A phenylalanine exposed on a helix lies at the heart of the binding site on this target, a DUF1413 domain-containing protein from Bacillota.

Target sequence: MIITSETSLSDLFEIAIKATKDLSPNEEFIVKDLFRGFEWNRIPKGNRTKLGSQFFTYVNSNKCENIIALGKTAQNQQRYKSTI

Starting minibinder, 64 residues: SVAARLERARQILLERAAQAPSEEGVVELIKSFLEKNDRLLEGVDIGDLQDVIAEVLRRFRAAQ

Computed backbone of the complex, before any changes:
Amino acid sequence: MIITSETSLSDLFEIAIKATKDLSPNEEFIVKDLFRGFEWNRIPKGNRTKLGSQFFTYVNSNKCENIIALGKTAQNQQRYKSTI
Amino acid sequence: SVAARLERARQILLERAAQAPSEEGVVELIKSFLEKNDRLLEGVDIGDLQDVIAEVLRRFRAAQ
Repeated sequence: MIITSETSLSDLFEIAIKATKDLSPNEEFIVKDLFRGFEWNRIPKGNRTKLGSQFFTYVNSNKCENIIALGKTAQNQQRYKSTI
Repeated sequence: SVAARLERARQILLERAAQAPSEEGVVELIKSFLEKNDRLLEGVDIGDLQDVIAEVLRRFRAAQ
């Protein structure tokens, strides 16, 4: 799927989830890392906020067993780690 | 102001979560809120919004 400024939040979330399947055990990341740089730049800032919040909600839910939330970066971005 | 909008978002989410029947219901209301509230969330810092979400989930779990 080609990401544009019009790509829905639902599609962006699914892309992010699929990207996490390529992580190695103990690999740390922020949501931005799940996209190529040019893809991330296409996402409107409001949708980056919503995507990051939806991803955080998923990770903090009982349904997510393979990612844990860590602390935040100096730029106030949530860090995560793959557990598998 | 951004601070006022964040506080309003916090109040809405806490009020709705208090009525949710399950944690899955809280997760779904958060997702719906994020999808529907462009104006309220404009300019809101992602880290601050995540702190609100963490508080909402923590309070729901404590009330169970």

Both the structures and the effects of the substitutions are computed, not measured.

At the start, binder helix 3 covers that phenylalanine, target F56, with Q50, I53 and A54. Binder helix 2 lays V27, I30 and L34 along target S53, Q54 and T57, while binder D38 and D51 form salt bridges with target K50 and K72. Every substitution is in the binder. Each design is made from, and compared with, the best so far, called the reference.

## Design 1: E24D and K31F

With E24D and K31F, predicted affinity increases greatly. In helix 2, K31 only grazes target Q54, whereas F31 packs against target F13, Q54 and T57 and hydrogen-bonds to Q54 through its backbone. D24 turns a marginal contact with target K63 into a salt bridge. The ring plausibly buries nonpolar surface that lysine leaves open, although this design alone cannot separate the substitutions. Both are carried into the new reference.

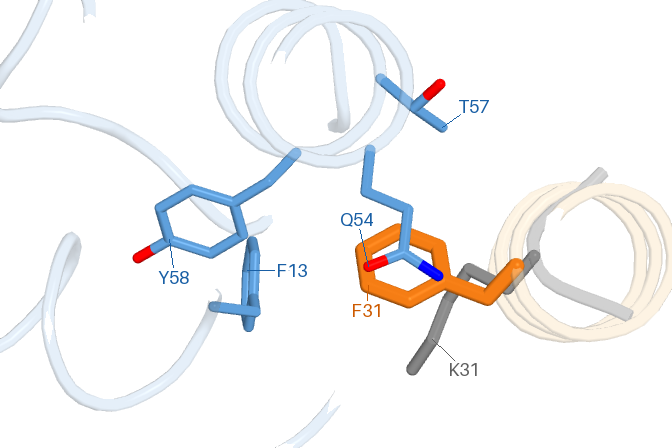
K31F beside target F13, Q54, T57 and Y58, with the old side chain gray, the new one orange and target residues blue. Dashes in these pictures mark polar contacts in a single prediction; a bond that most other predictions lack is treated as absent in the text.

## Design 2: E23D and N37I

The design carrying E23D and N37I is predicted to bind far worse. E23, in helix 2, hydrogen-bonds to the backbone of target N62, and loop residue N37 brushes target K50. Neither replacement keeps a stable contact, and binder L49 also loses its packing against target S53. Either substitution could be responsible, and neither is kept.

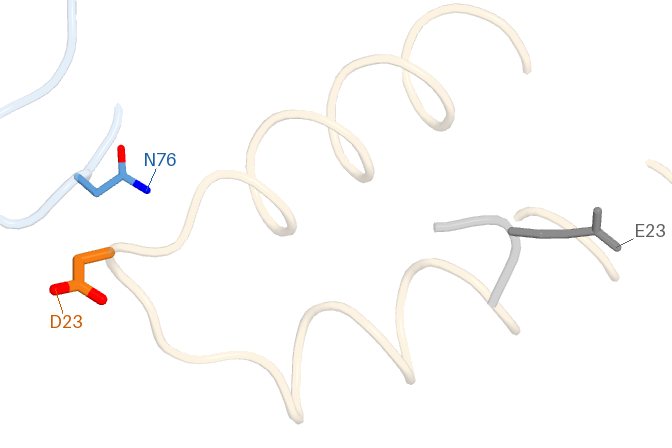
E23D, with the old binder overlaid on the new pose and target N76 drawn.

## Design 3: E23N and A54L

Combining E23N with A54L is predicted to be harmful. In helix 3, L54 retains alanine's contact with target F56 and also reaches target N60. However, N23 loses the hydrogen bond to the target N62 backbone, and binder V27 no longer rests on target T57. These losses may outweigh the added packing, and the reference stands.

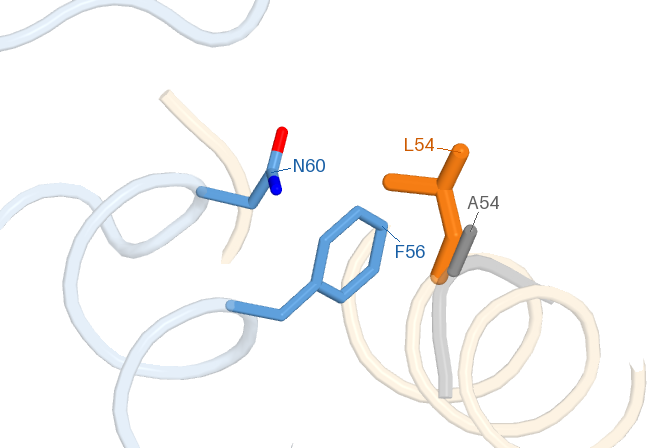
A54L with target F56 and N60.

## Design 4: D51M

D51M is predicted to be harmless, but brings no gain and is not kept. The helix 3 aspartate forms a salt bridge with target K72, while methionine finds no lasting partner. That ion pair therefore seems to contribute little, as is common when water competes for surface charges.

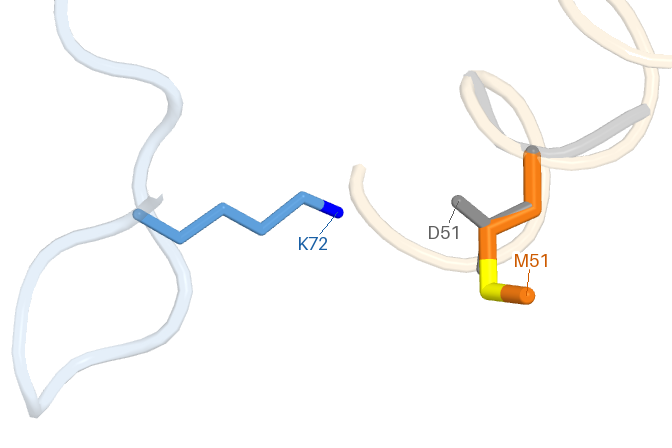
D51M with target K72.

## Design 5: L34E and L57T

Predicted affinity decreases sharply with L34E and L57T, and both are dropped. E34 keeps the backbone hydrogen bond to target K50 but trades leucine's packing on target S53 and Q54 for a hydrogen bond to S53. That serine also loses contact with binder I53 and gains binder I46. Binder position 57 only skims target N60 with either side chain. The cost of partly burying a carboxylate is a plausible cause, though threonine could also destabilize helix 3.

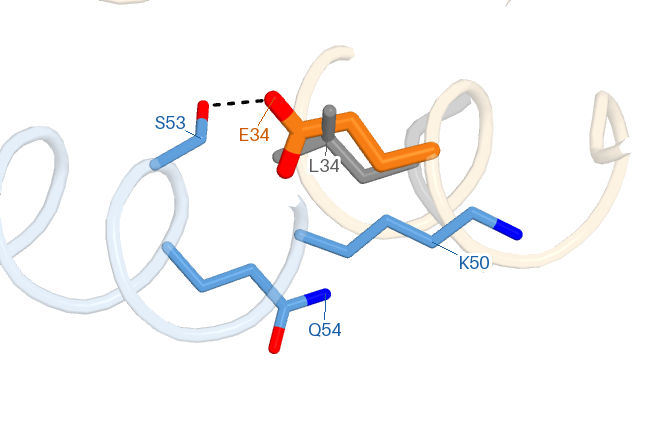
L34E with target K50, S53 and Q54.

## Design 6: F31I and I53Y

F31I with I53Y ranks far lower than the reference, which is retained. Before substitution, F31 lies against target F13, Q54 and T57, and I53 against target S53, F56 and T57. Afterwards the binder cannot be placed reliably, so there are no new contacts to interpret. Tyrosine may crowd the center of the interface, but the loss of the ring at 31 could also matter.

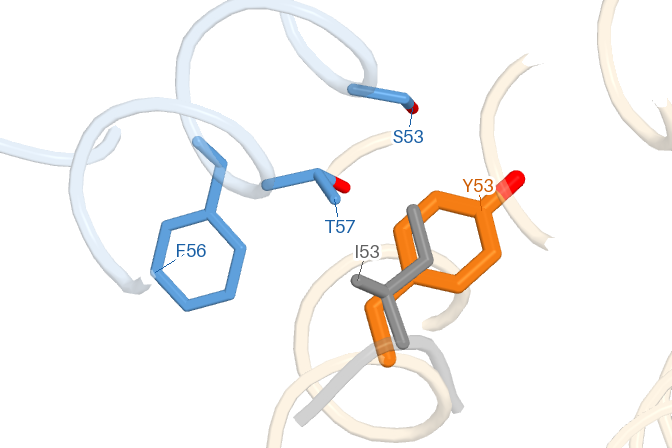
I53Y with target S53, F56 and T57.

## Design 7: E23R and I53W

E23R and I53W are expected to give a much weaker binder, and are not kept. One reverses the charge of the residue bonded to the target N62 backbone, and the other puts a large indole where isoleucine meets target S53, F56 and T57. The bound arrangement is again uncertain. Designs 6 and 7 together suggest limited room at binder position 53, although neither isolates it.

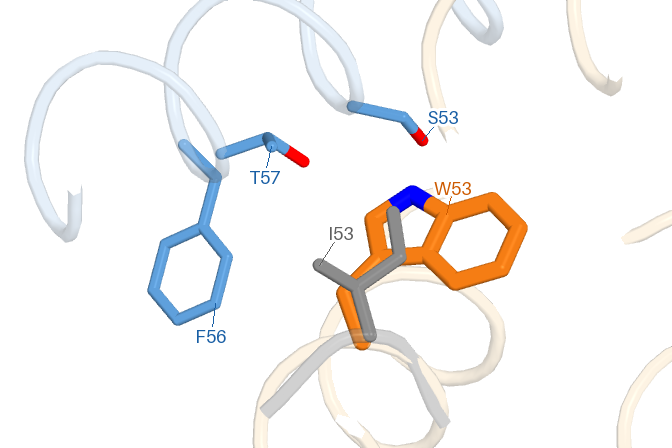
I53W with target S53, F56 and T57.

## Design 8: F31W

F31W alone is predicted to be very harmful, so phenylalanine stays. Tryptophan still meets target F13, Q54 and T57, and it hydrogen-bonds to the backbone of Q54, whereas F31 bonds to that residue through its own backbone. Such similar contacts do not explain the drop. The larger ring may simply fit less comfortably.

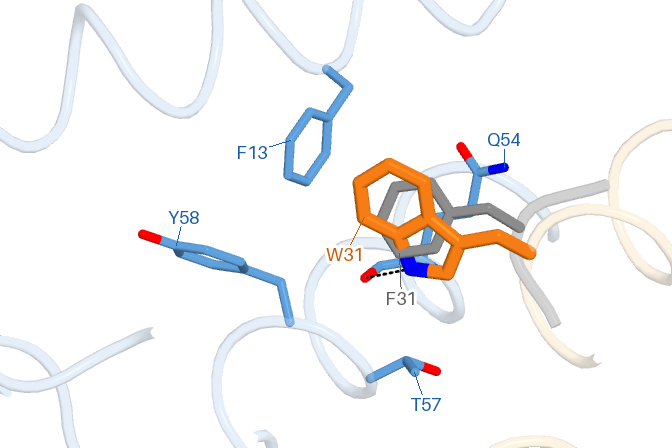
F31W with target F13, Q54, T57 and Y58.

## Design 9: I46G

The I46G design is predicted to bind better and becomes the reference. At the start of helix 3, isoleucine packs against target T49 and G52, while glycine makes only glancing contact with target T49 and S53. Its neighbors gain, however: binder D48 hydrogen-bonds to target N76, and binder Q50 now lies against target S53. Removing the side chain may let the helix settle more favorably on the target.

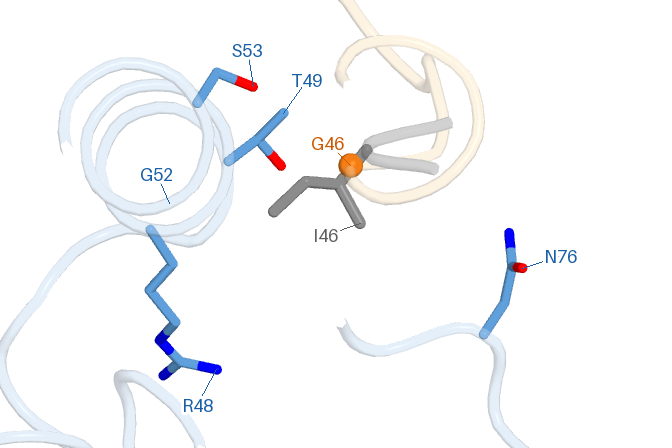
I46G with target R48, T49, G52, S53 and N76.

## Design 10: I53V

I53V leaves predicted affinity essentially unchanged and is not adopted. Valine, one carbon smaller, keeps the packing against target F56 and T57 but no longer reaches target S53, while binder Q50 picks up target G52. A slightly smaller branched side chain appears sufficient here.

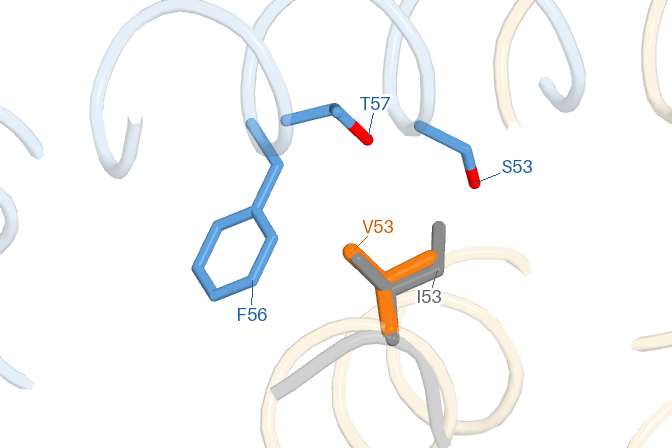
I53V with target S53, F56 and T57.

## Design 11: E23Y and F31R

E23Y with F31R ranks about level with the reference, which stays in place. R31 packs only against target Q54, giving up target F13 and T57 and the backbone hydrogen bond. Y23 bonds to the backbone of target N60, where E23 in this reference merely skirts target N60, S61 and N62.

Nearby, binder D24 exchanges its salt bridge with target K63 for a hydrogen bond to target N62. Binder V27 gains target S61, and binder R61 loses its bond to target N60. The new contacts may offset those lost, so phenylalanine at 31 is not indispensable in every context.

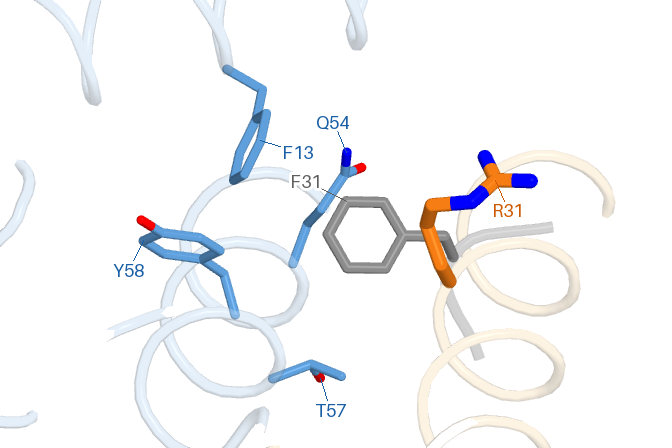
F31R with target F13, Q54, T57 and Y58.

## Design 12: D24E and I53V

Together, D24E and I53V are predicted to be harmless, without displacing the reference. E24 preserves the salt bridge to target K63, and V53 again holds target F56 and T57 while releasing target S53. Added packing of binder L41 on target K50 and binder Q50 on target G52 yields no net benefit.

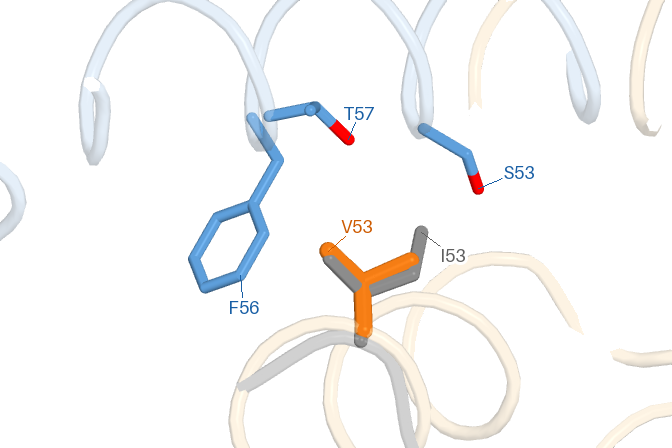
I53V beside target S53, F56 and T57.

## Design 13: D24E

D24E on its own makes little difference to predicted affinity, and D24 is retained. Restoring the starting glutamate reduces the salt bridge with target K63 to a faint contact, so that bridge appears dispensable. This points to K31F as the main source of the gain in design 1, with the caveat that the binder now also carries I46G.

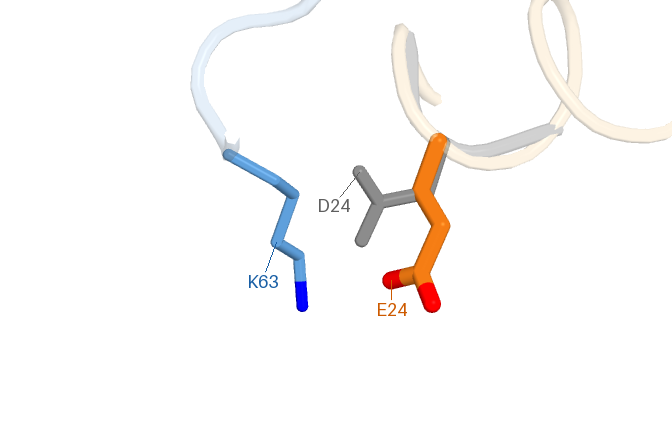
D24E with target K63.

## Design 14: L34F

The L34F design is expected to bind about as well as the reference and is not carried forward. F34 keeps the backbone hydrogen bond to target K50, and packs on target K50 and S53 instead of S53 and Q54. Binder L41 gains target K50, while binder L49 and Q50 lose target S53. A larger hydrophobic residue seems to be accommodated by redistributing contacts.

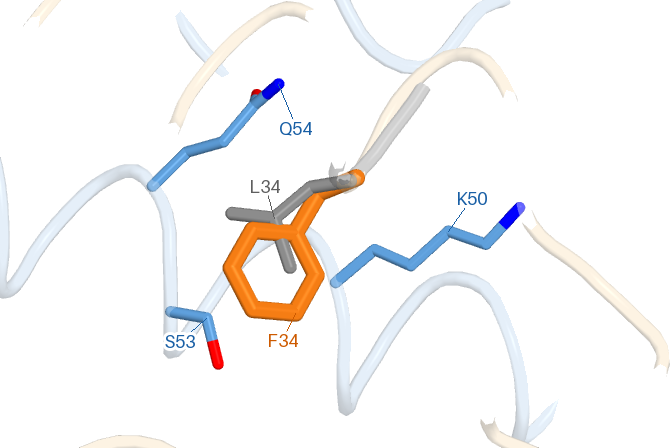
L34F with target K50, S53 and Q54.

## Design 15: Q50E

Q50E is predicted to be neutral, leaving the reference as it is. Glutamate has nearly the shape of glutamine and preserves its packing against target S53 and F56, adding a hydrogen bond to the S53 backbone. Any benefit from that bond may be cancelled by the cost of stripping water from a charge.

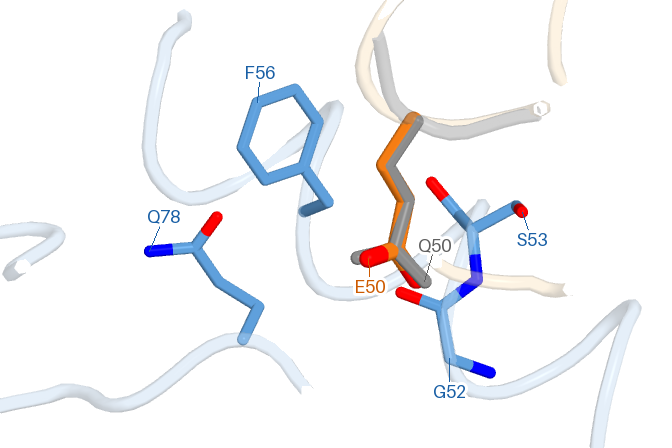
Q50E with target G52, S53, F56 and Q78.

## Design 16: V44I and Q50E

With V44I and Q50E, predicted affinity is about the same, and neither is kept. E50 repeats the contacts seen in design 15. Binder loop position 44 is only in light contact with target T49 as either valine or isoleucine, so the extra carbon apparently finds little to bury.

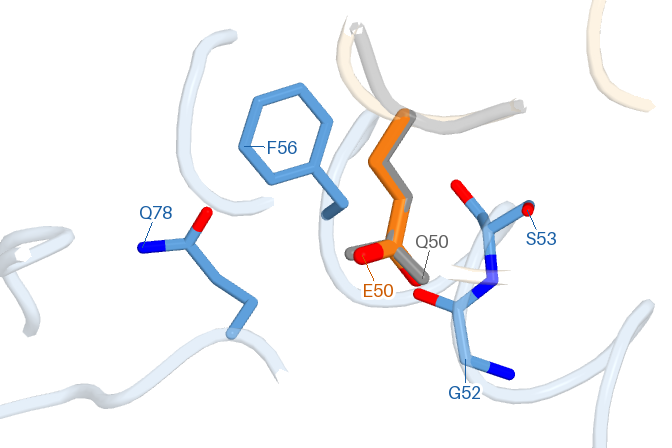
Q50E beside target G52, S53, F56 and Q78.

## Overall result

The best design is design 9, which carries E24D, K31F and I46G. It ranks far higher than the starting binder, and its interface is predicted with confidence.

Final sequence: SVAARLERARQILLERAAQAPSEDGVVELIFSFLEKNDRLLEGVDGGDLQDVIAEVLRRFRAAQ

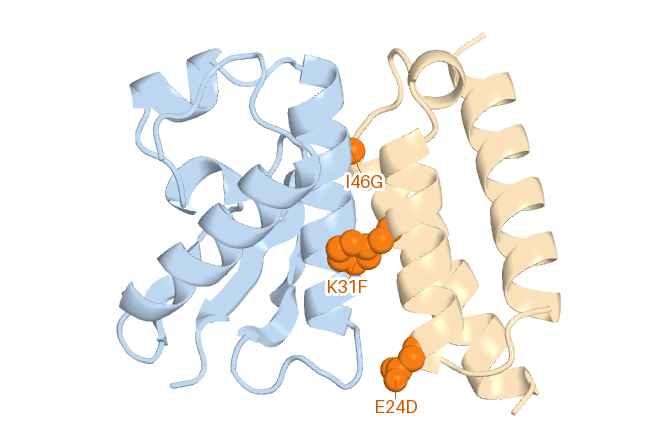
The final complex, with the target pale blue, the binder pale orange and side chains that differ from the start as orange spheres.

## What the target wants

The predictions favor a closely fitted hydrophobic face over target S53, Q54, F56 and T57, supplied by binder V27, I30, F31, L34, L49, I53 and A54. Phenylalanine is the best-supported choice at binder position 31, where it also reaches target F13, although arginine is tolerated alongside E23Y. In the binder, position 34 accepts leucine or phenylalanine, 53 accepts isoleucine or valine, and 50 accepts glutamine or glutamate. At 46, facing target T49, glycine is preferred to isoleucine.

Polar contacts surround this core: binder D38 pairs with target K50, binder D45 and D48 bond to target N76, and binder R61 bonds to the target N60 backbone. None of these binder residues is substituted here. The salt bridges from binder D24 and D51 can each be lost at little predicted cost.

The predictions argue most directly against tryptophan at binder position 31. On the weaker evidence of paired substitutions, they also disfavor large aromatic residues at 53, glutamate at 34, and aspartate or asparagine at 23. Overall, they favor side chains that fit the target helix over added bulk or additional polar bonds.